Researcher: What is the target, and where does the binder sit?

Modeller: It is a bacterial DUF465 domain-containing protein, and an antibody Fv covers its N-terminus and the neighbouring helices. Every structure and every verdict on binding here is computed, not measured.

Researcher: The target sequence is: MLHEYRDVIAKLKVEDKYFEKMFEKHNALDEEIAQLEKNMADQFEIEKMKKEKLKLKDQVYSHIMTYKKENNL

The starting Fv is: VH: EVKLEESGGGLVQPGGSMKLSCATSGFDFKDYVMDWVRQSPEKGLEWVAEIAPPSLDSATYYAESVKGRFTISRDDSKRRVYLQMNTLRAEDTGIYYCTGGDFLEYGLEYWGQGTLVTVSA VL: DVVMTQTPLSLPVSLGNQASISCRSSQSLVDSDGETYLHWYLQKPGQSPKLLIYKVSKQASGVPDRFSGSGSGTDFTLKISRVEAEDLGVYFCSQDSHEPVTFGSGTKLEIK

Modelled complex:
Amino acid sequence: MLHEYRDVIAKLKVEDKYFEKMFEKHNALDEEIAQLEKNMADQFEIEKMKKEKLKLKDQVYSHIMTYKKENNL
Amino acid sequence: EVKLEESGGGLVQPGGSMKLSCATSGFDFKDYVMDWVRQSPEKGLEWVAEIAPPSLDSATYYAESVKGRFTISRDDSKRRVYLQMNTLRAEDTGIYYCTGGDFLEYGLEYWGQGTLVTVSA
Amino acid sequence: DVVMTQTPLSLPVSLGNQASISCRSSQSLVDSDGETYLHWYLQKPGQSPKLLIYKVSKQASGVPDRFSGSGSGTDFTLKISRVEAEDLGVYFCSQDSHEPVTFGSGTKLEIK
């Protein structure tokens, strides 16, 4: 849900090309992990990708909070 | 294996109070948005409350029908979510589900089994 | 609040046949980020709801390929290409594009 935060994501995707690429990479990893788990793929590779996805999520959340602070939101 | 287990439901009189608890395991709880959703024959599925992860300042949101009466909270060290319900009304009767989701990816991805709350004189 | 209208409310179907469930919203579900937060859940008899389809057409983990979602704007459809006995239950659509999250009234899938 968190609609307030989705509005921030929408603005960041337009204003910050680095954020857009990071957000797109997070979503692409999520889809790939889901497909690999469905296909019973290599658990080592899946865990490596999950760790990368978590790192990207932390960065996305950090950019959201920084944007809110800088814009008095 | 992902598990969400609600507890604390039961029979309570109108105007009473009750605290629901949700124990979770098998997912990265501190990164998840947690919600309470209730179900009744009269109103179907109704969203009740939501709490953001700590990295988003654990921001809380409430359905208009429960605002000021219910308080959602989380204990990330224990991987638990709570719903403090005060000034209970007959229309609060239903099955209360603890739910978890990643707001970047899914809707309500994980659901507990539910706990029954009956508000009756 | 966004009203989610499901049709039909009850859907009897023979095993092996296709089932189609409609969900219509009172407002466009295209959110400010360009995504459409329309989800489908299945509640089997005696169980809690489980996520089936998210963001219109994406299958949740463990969901068979015979389940597909489609639609845009205000009109959405869930299709089951070959109904199996394990598919019995109540199907709910839900929107998460507008505050608060709202659900349809459900479609009960029954075997003829």

Modeller: Heavy-chain residues carry H:, light-chain residues L:, and target residues no prefix. Numbering runs sequentially along each chain. Each trial is compared with the parent, the best design so far.

Researcher: What does S to A at position H:55 do? This CDR-H2 serine grazes Y61 and M65.

Modeller: It is predicted to be tolerated, without gain, so the parent stays. Alanine rests against Y61, apparently too small a contact to matter.

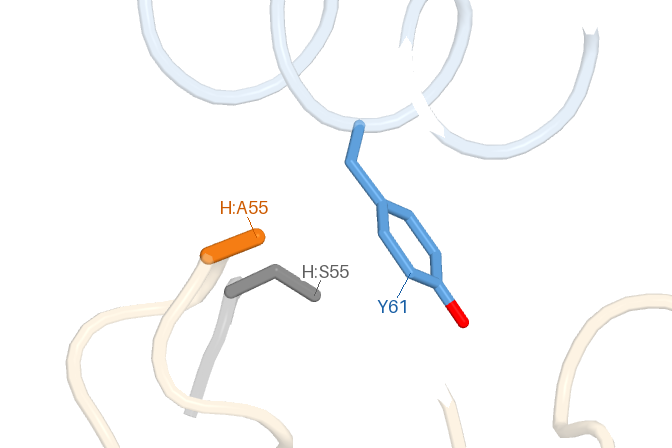
S to A at position H:55 beside Y61, with the old side chain gray, the new one orange and target residues blue. Only one of the repeated predictions is pictured each time, with dashes for its possible hydrogen bonds; a bond that most other predictions lack is treated as absent in the text.

Researcher: And E to R at position H:105? This CDR-H3 glutamate lies against D30, another acid.

Modeller: It is predicted to bind better and becomes the parent. Arginine forms a salt bridge with D30, and H:D31 gains contact with K57. Relieving the glutamate's repulsion may matter more than the bridge itself.

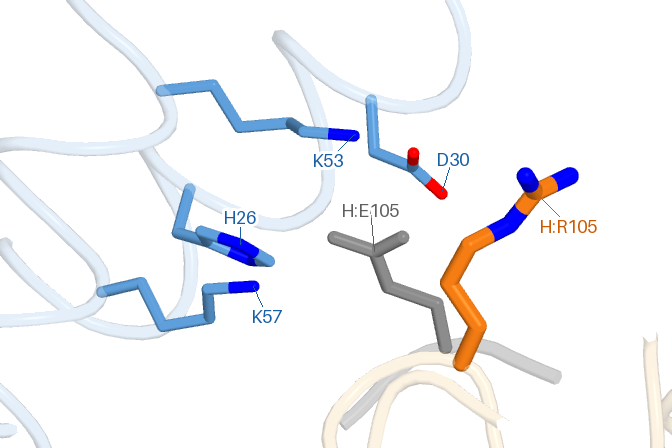
E to R at position H:105, with H26, D30, K53 and K57.

Researcher: Next door is Y to G at position H:106. In this parent, the tyrosine only brushes R6, I9 and F23.

Modeller: That is a predicted gain, and it is carried forward. Glycine makes no lasting contact, while L:D33 gains a backbone hydrogen bond with K13. Removing a bulky, underused ring may let the loops settle, though the contacts alone don't establish why.

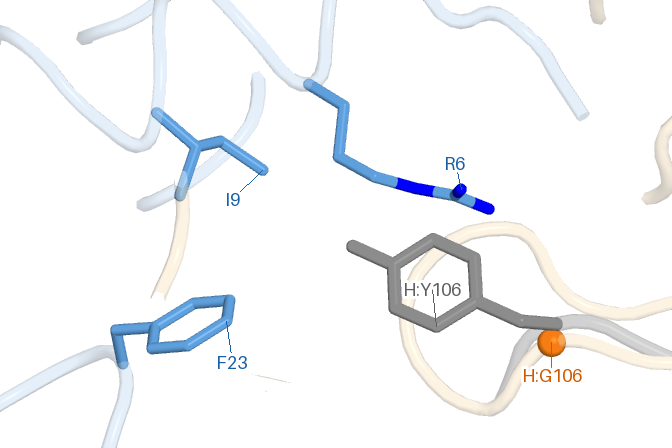
Y to G at position H:106, with R6, I9 and F23.

Researcher: What about G to E at position H:107 with S to Y at position L:97? The glycine skims M1, and the CDR-L3 serine skims the target's H3 and R6.

Modeller: The pair is predicted to bind far worse and is dropped. The glutamate finds no steady partner, and the tyrosine makes a backbone hydrogen bond with H3. The salt bridge from L:D31 to R6 and the hydrogen bond from L:S32 to D7 disappear. Added bulk may displace CDR-L1, but neither mutation can be blamed alone.

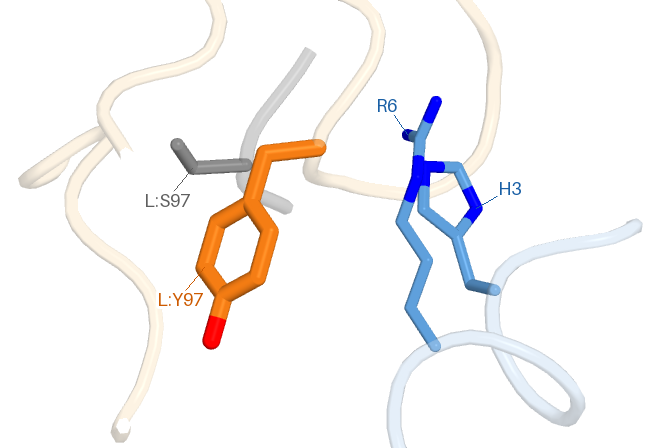
S to Y at position L:97, with the target's H3 and R6.

Researcher: How does Y to L at position L:54 fare? This framework tyrosine just reaches D30.

Modeller: The prediction is level, so tyrosine stays. Leucine has no steady contact, and L:D33 loses its bond with K13 at little apparent cost.

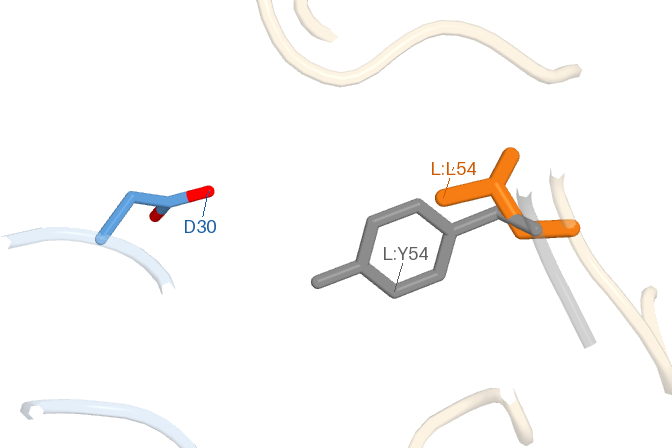
Y to L at position L:54, near D30.

Researcher: And S to Y at position L:32, where a CDR-L1 serine hydrogen-bonds to D7?

Modeller: Predicted binding is about the same, and the parent stands. Tyrosine gives up that bond and only grazes D7 and A10, suggesting the bond is dispensable.

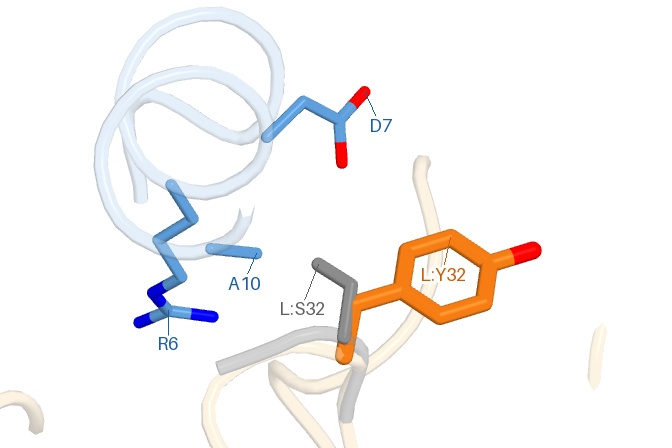
S to Y at position L:32, with R6, D7 and A10.

Researcher: In CDR-H2, take E to R at position H:50 with L to F at position H:56. The glutamate touches M1 and L2 and hydrogen-bonds to L2's backbone. The leucine nestles against Y5, Y61 and M65, with a backbone hydrogen bond to Y5.

Modeller: This comes out behind in the prediction and is not kept. Phenylalanine retains leucine's contacts. Arginine still touches M1 and L2 but loses the hydrogen bond, and nearby binder residues lose contacts with M1, Y5 and M65. The charge reversal may unsettle the fit around the N-terminus, although the trial doesn't separate the mutations.

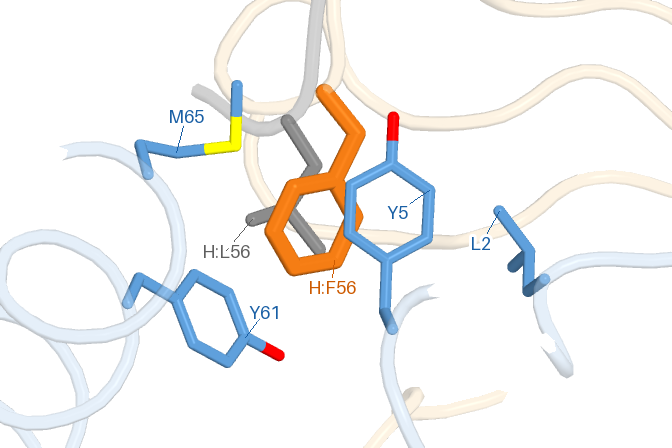
L to F at position H:56, with L2, Y5, Y61 and M65.

Researcher: What of Y to G at position L:54, removing the side chain that brushes D30?

Modeller: It is predicted to be neutral, leaving the parent in place. Glycine has no steady contact. As with leucine, the ring seems to contribute little.

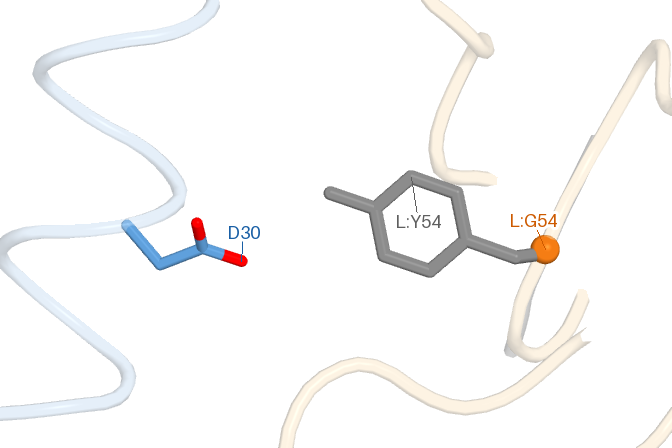
Y to G at position L:54, near D30.

Researcher: And R to Q at position H:105, where arginine pairs with D30?

Modeller: It is about as likely to bind, by the model, so arginine remains. Glutamine holds no steady contact, but L:Y54 now hydrogen-bonds to D30 and L:E35 meets F23. Either these compensate or the salt bridge is worth little.

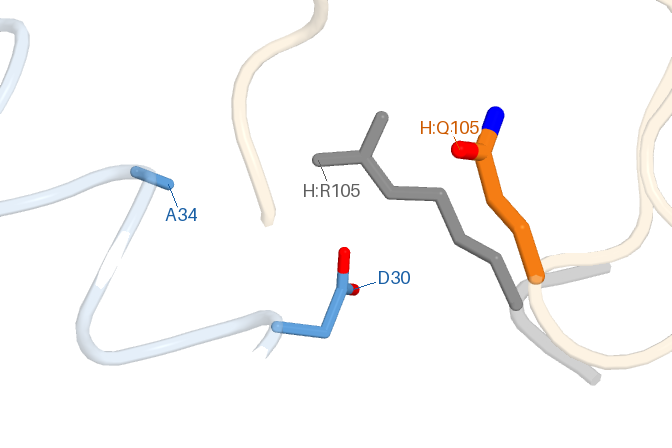
R to Q at position H:105, with D30 and A34.

Researcher: What happens with L to D at position H:56, the leucine against Y5, Y61 and M65?

Modeller: It is a predicted loss, and leucine stays. Aspartate still touches Y5 and M65, hydrogen-bonds to Y5 and forms a salt bridge with K68. However, it leaves Y61, while H:V33 and H:E50 lose their hold on L2. A charge probably suits this hydrophobic patch poorly, even with new polar partners.

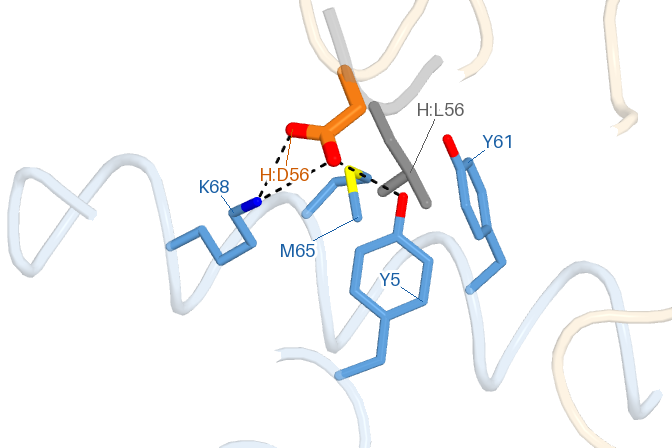
L to D at position H:56, with the old binder overlaid on the new pose beside Y5, Y61, M65 and K68.

Researcher: Consider R to D at position H:105 with D to N at position L:33. The arginine bridges to D30, and the CDR-L1 aspartate has a backbone hydrogen bond with K13.

Modeller: Together they make no clear predicted difference and are not adopted. H:D105 sits near the like-charged D30 but pairs with K53, which may offset the repulsion. L:N33 keeps the K13 bond and adds contact with I9 and A10, while L:D31 loses its bridge to R6. Gains and losses may cancel.

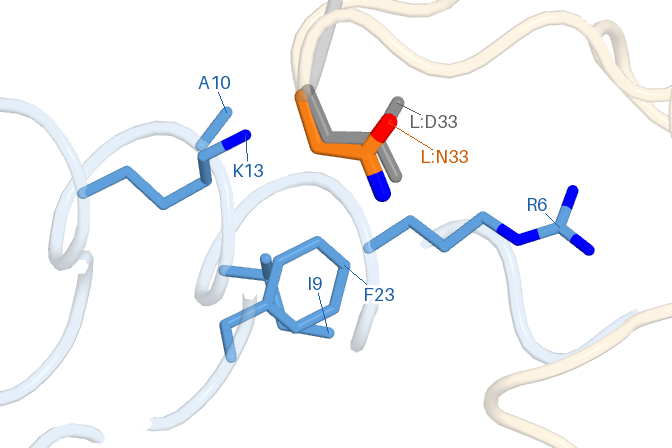
D to N at position L:33, with R6, I9, A10, K13 and F23.

Researcher: How about V to N at position H:33? This CDR-H1 valine sits against M1 and L2.

Modeller: The mutation is predicted to be damaging, so valine is retained. Asparagine touches L2 but not M1. H:F103 also loses M1, and H:Y61 loses its hydrogen bond to E4. A polar amide is probably a poorer neighbour for methionine and leucine.

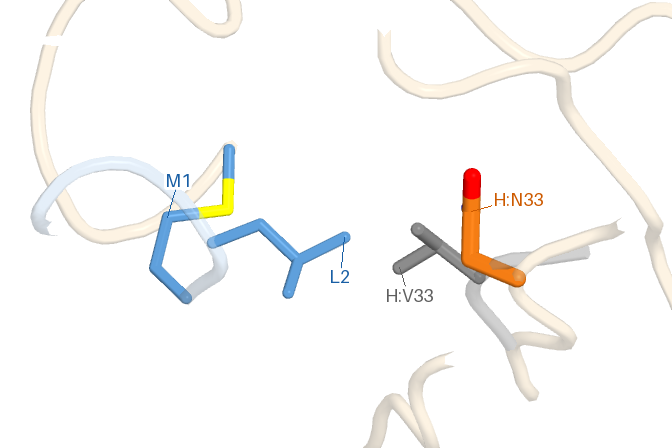
V to N at position H:33, with M1 and L2.

Researcher: What about L to F at position H:104 with D to I at position L:33? The CDR-H3 leucine contacts H26, K57, V60 and Y61, and the aspartate has its backbone bond with K13.

Modeller: The pair comes out ahead in the prediction and becomes the parent. Phenylalanine keeps leucine's partners and adds F23. Isoleucine trades the K13 bond for packing against R6, I9 and F23, and L:D31 loses its bridge to R6. Fuller hydrophobic cover around F23 likely helps, though neither mutation earns the credit alone.

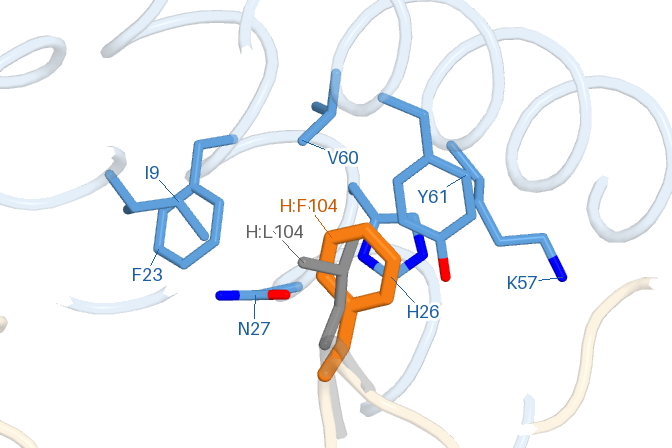
L to F at position H:104, with I9, F23, H26, K57, V60 and Y61.

Researcher: And S to N at position H:55, where serine now rests on Y61?

Modeller: Predicted binding hardly moves, and serine stays. Asparagine only skims D58, Y61 and M65. Like alanine, it suggests an undemanding position.

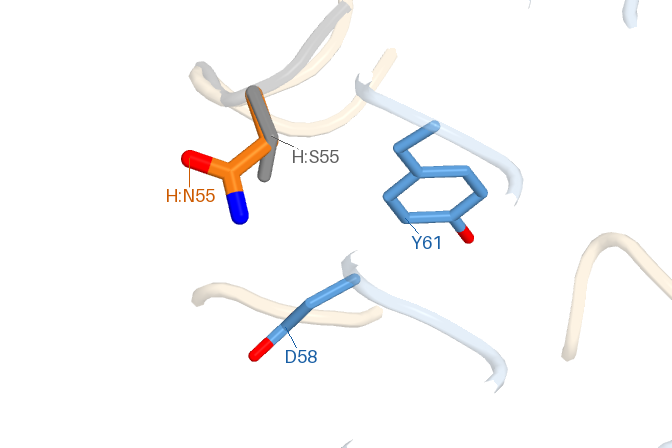
S to N at position H:55, with D58 and Y61.

Researcher: What does S to K at position L:32 do, given serine's hydrogen bond to D7?

Modeller: It is predicted to be tolerated, with the parent unchanged. Lysine brushes D7 and A10 without forming a salt bridge, so a nearby opposite charge seems insufficient by itself.

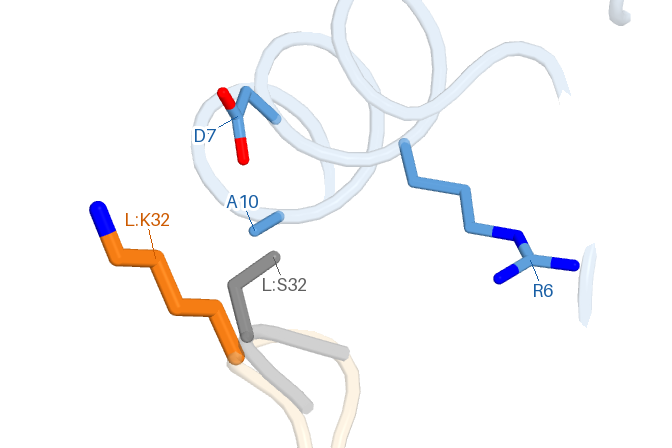
S to K at position L:32, with R6, D7 and A10.

Researcher: Which design is best overall?

Modeller: The one carrying H:F104, H:R105, H:G106 and L:I33, which is predicted to bind far better than the start. Its sequence is: VH: EVKLEESGGGLVQPGGSMKLSCATSGFDFKDYVMDWVRQSPEKGLEWVAEIAPPSLDSATYYAESVKGRFTISRDDSKRRVYLQMNTLRAEDTGIYYCTGGDFFRGGLEYWGQGTLVTVSA VL: DVVMTQTPLSLPVSLGNQASISCRSSQSLVDSIGETYLHWYLQKPGQSPKLLIYKVSKQASGVPDRFSGSGSGTDFTLKISRVEAEDLGVYFCSQDSHEPVTFGSGTKLEIK

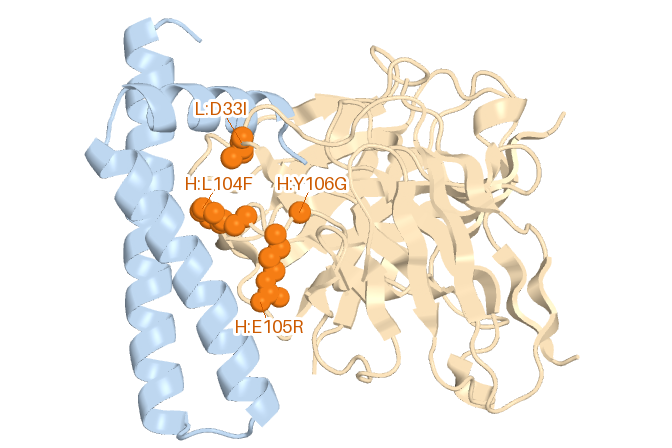
The whole final complex, with the target pale blue, the binder pale orange and the side chains that differ from the start as orange spheres.

Researcher: So what does this target want from a binder?

Modeller: The predictions favor hydrophobic side chains on its nonpolar patches: H:V33 against M1 and L2, H:L56 against Y5, Y61 and M65, and H:F104 with L:I33 around F23. H:F103 spans the N-terminal region and Y61, and L:D96 engages M1, H3 and R6, though neither is varied.

They also favor glycine over tyrosine at H:106, and arginine over glutamate at H:105, where glutamine serves about as well as arginine. H:55, L:32 and L:54 accept the substitutions tried.

They disfavor a polar amide at H:33 and an acid at H:56. On evidence from paired mutations only, they also favor keeping H:E50's hydrogen bond to the L2 backbone and leaving H:107 and L:97 small.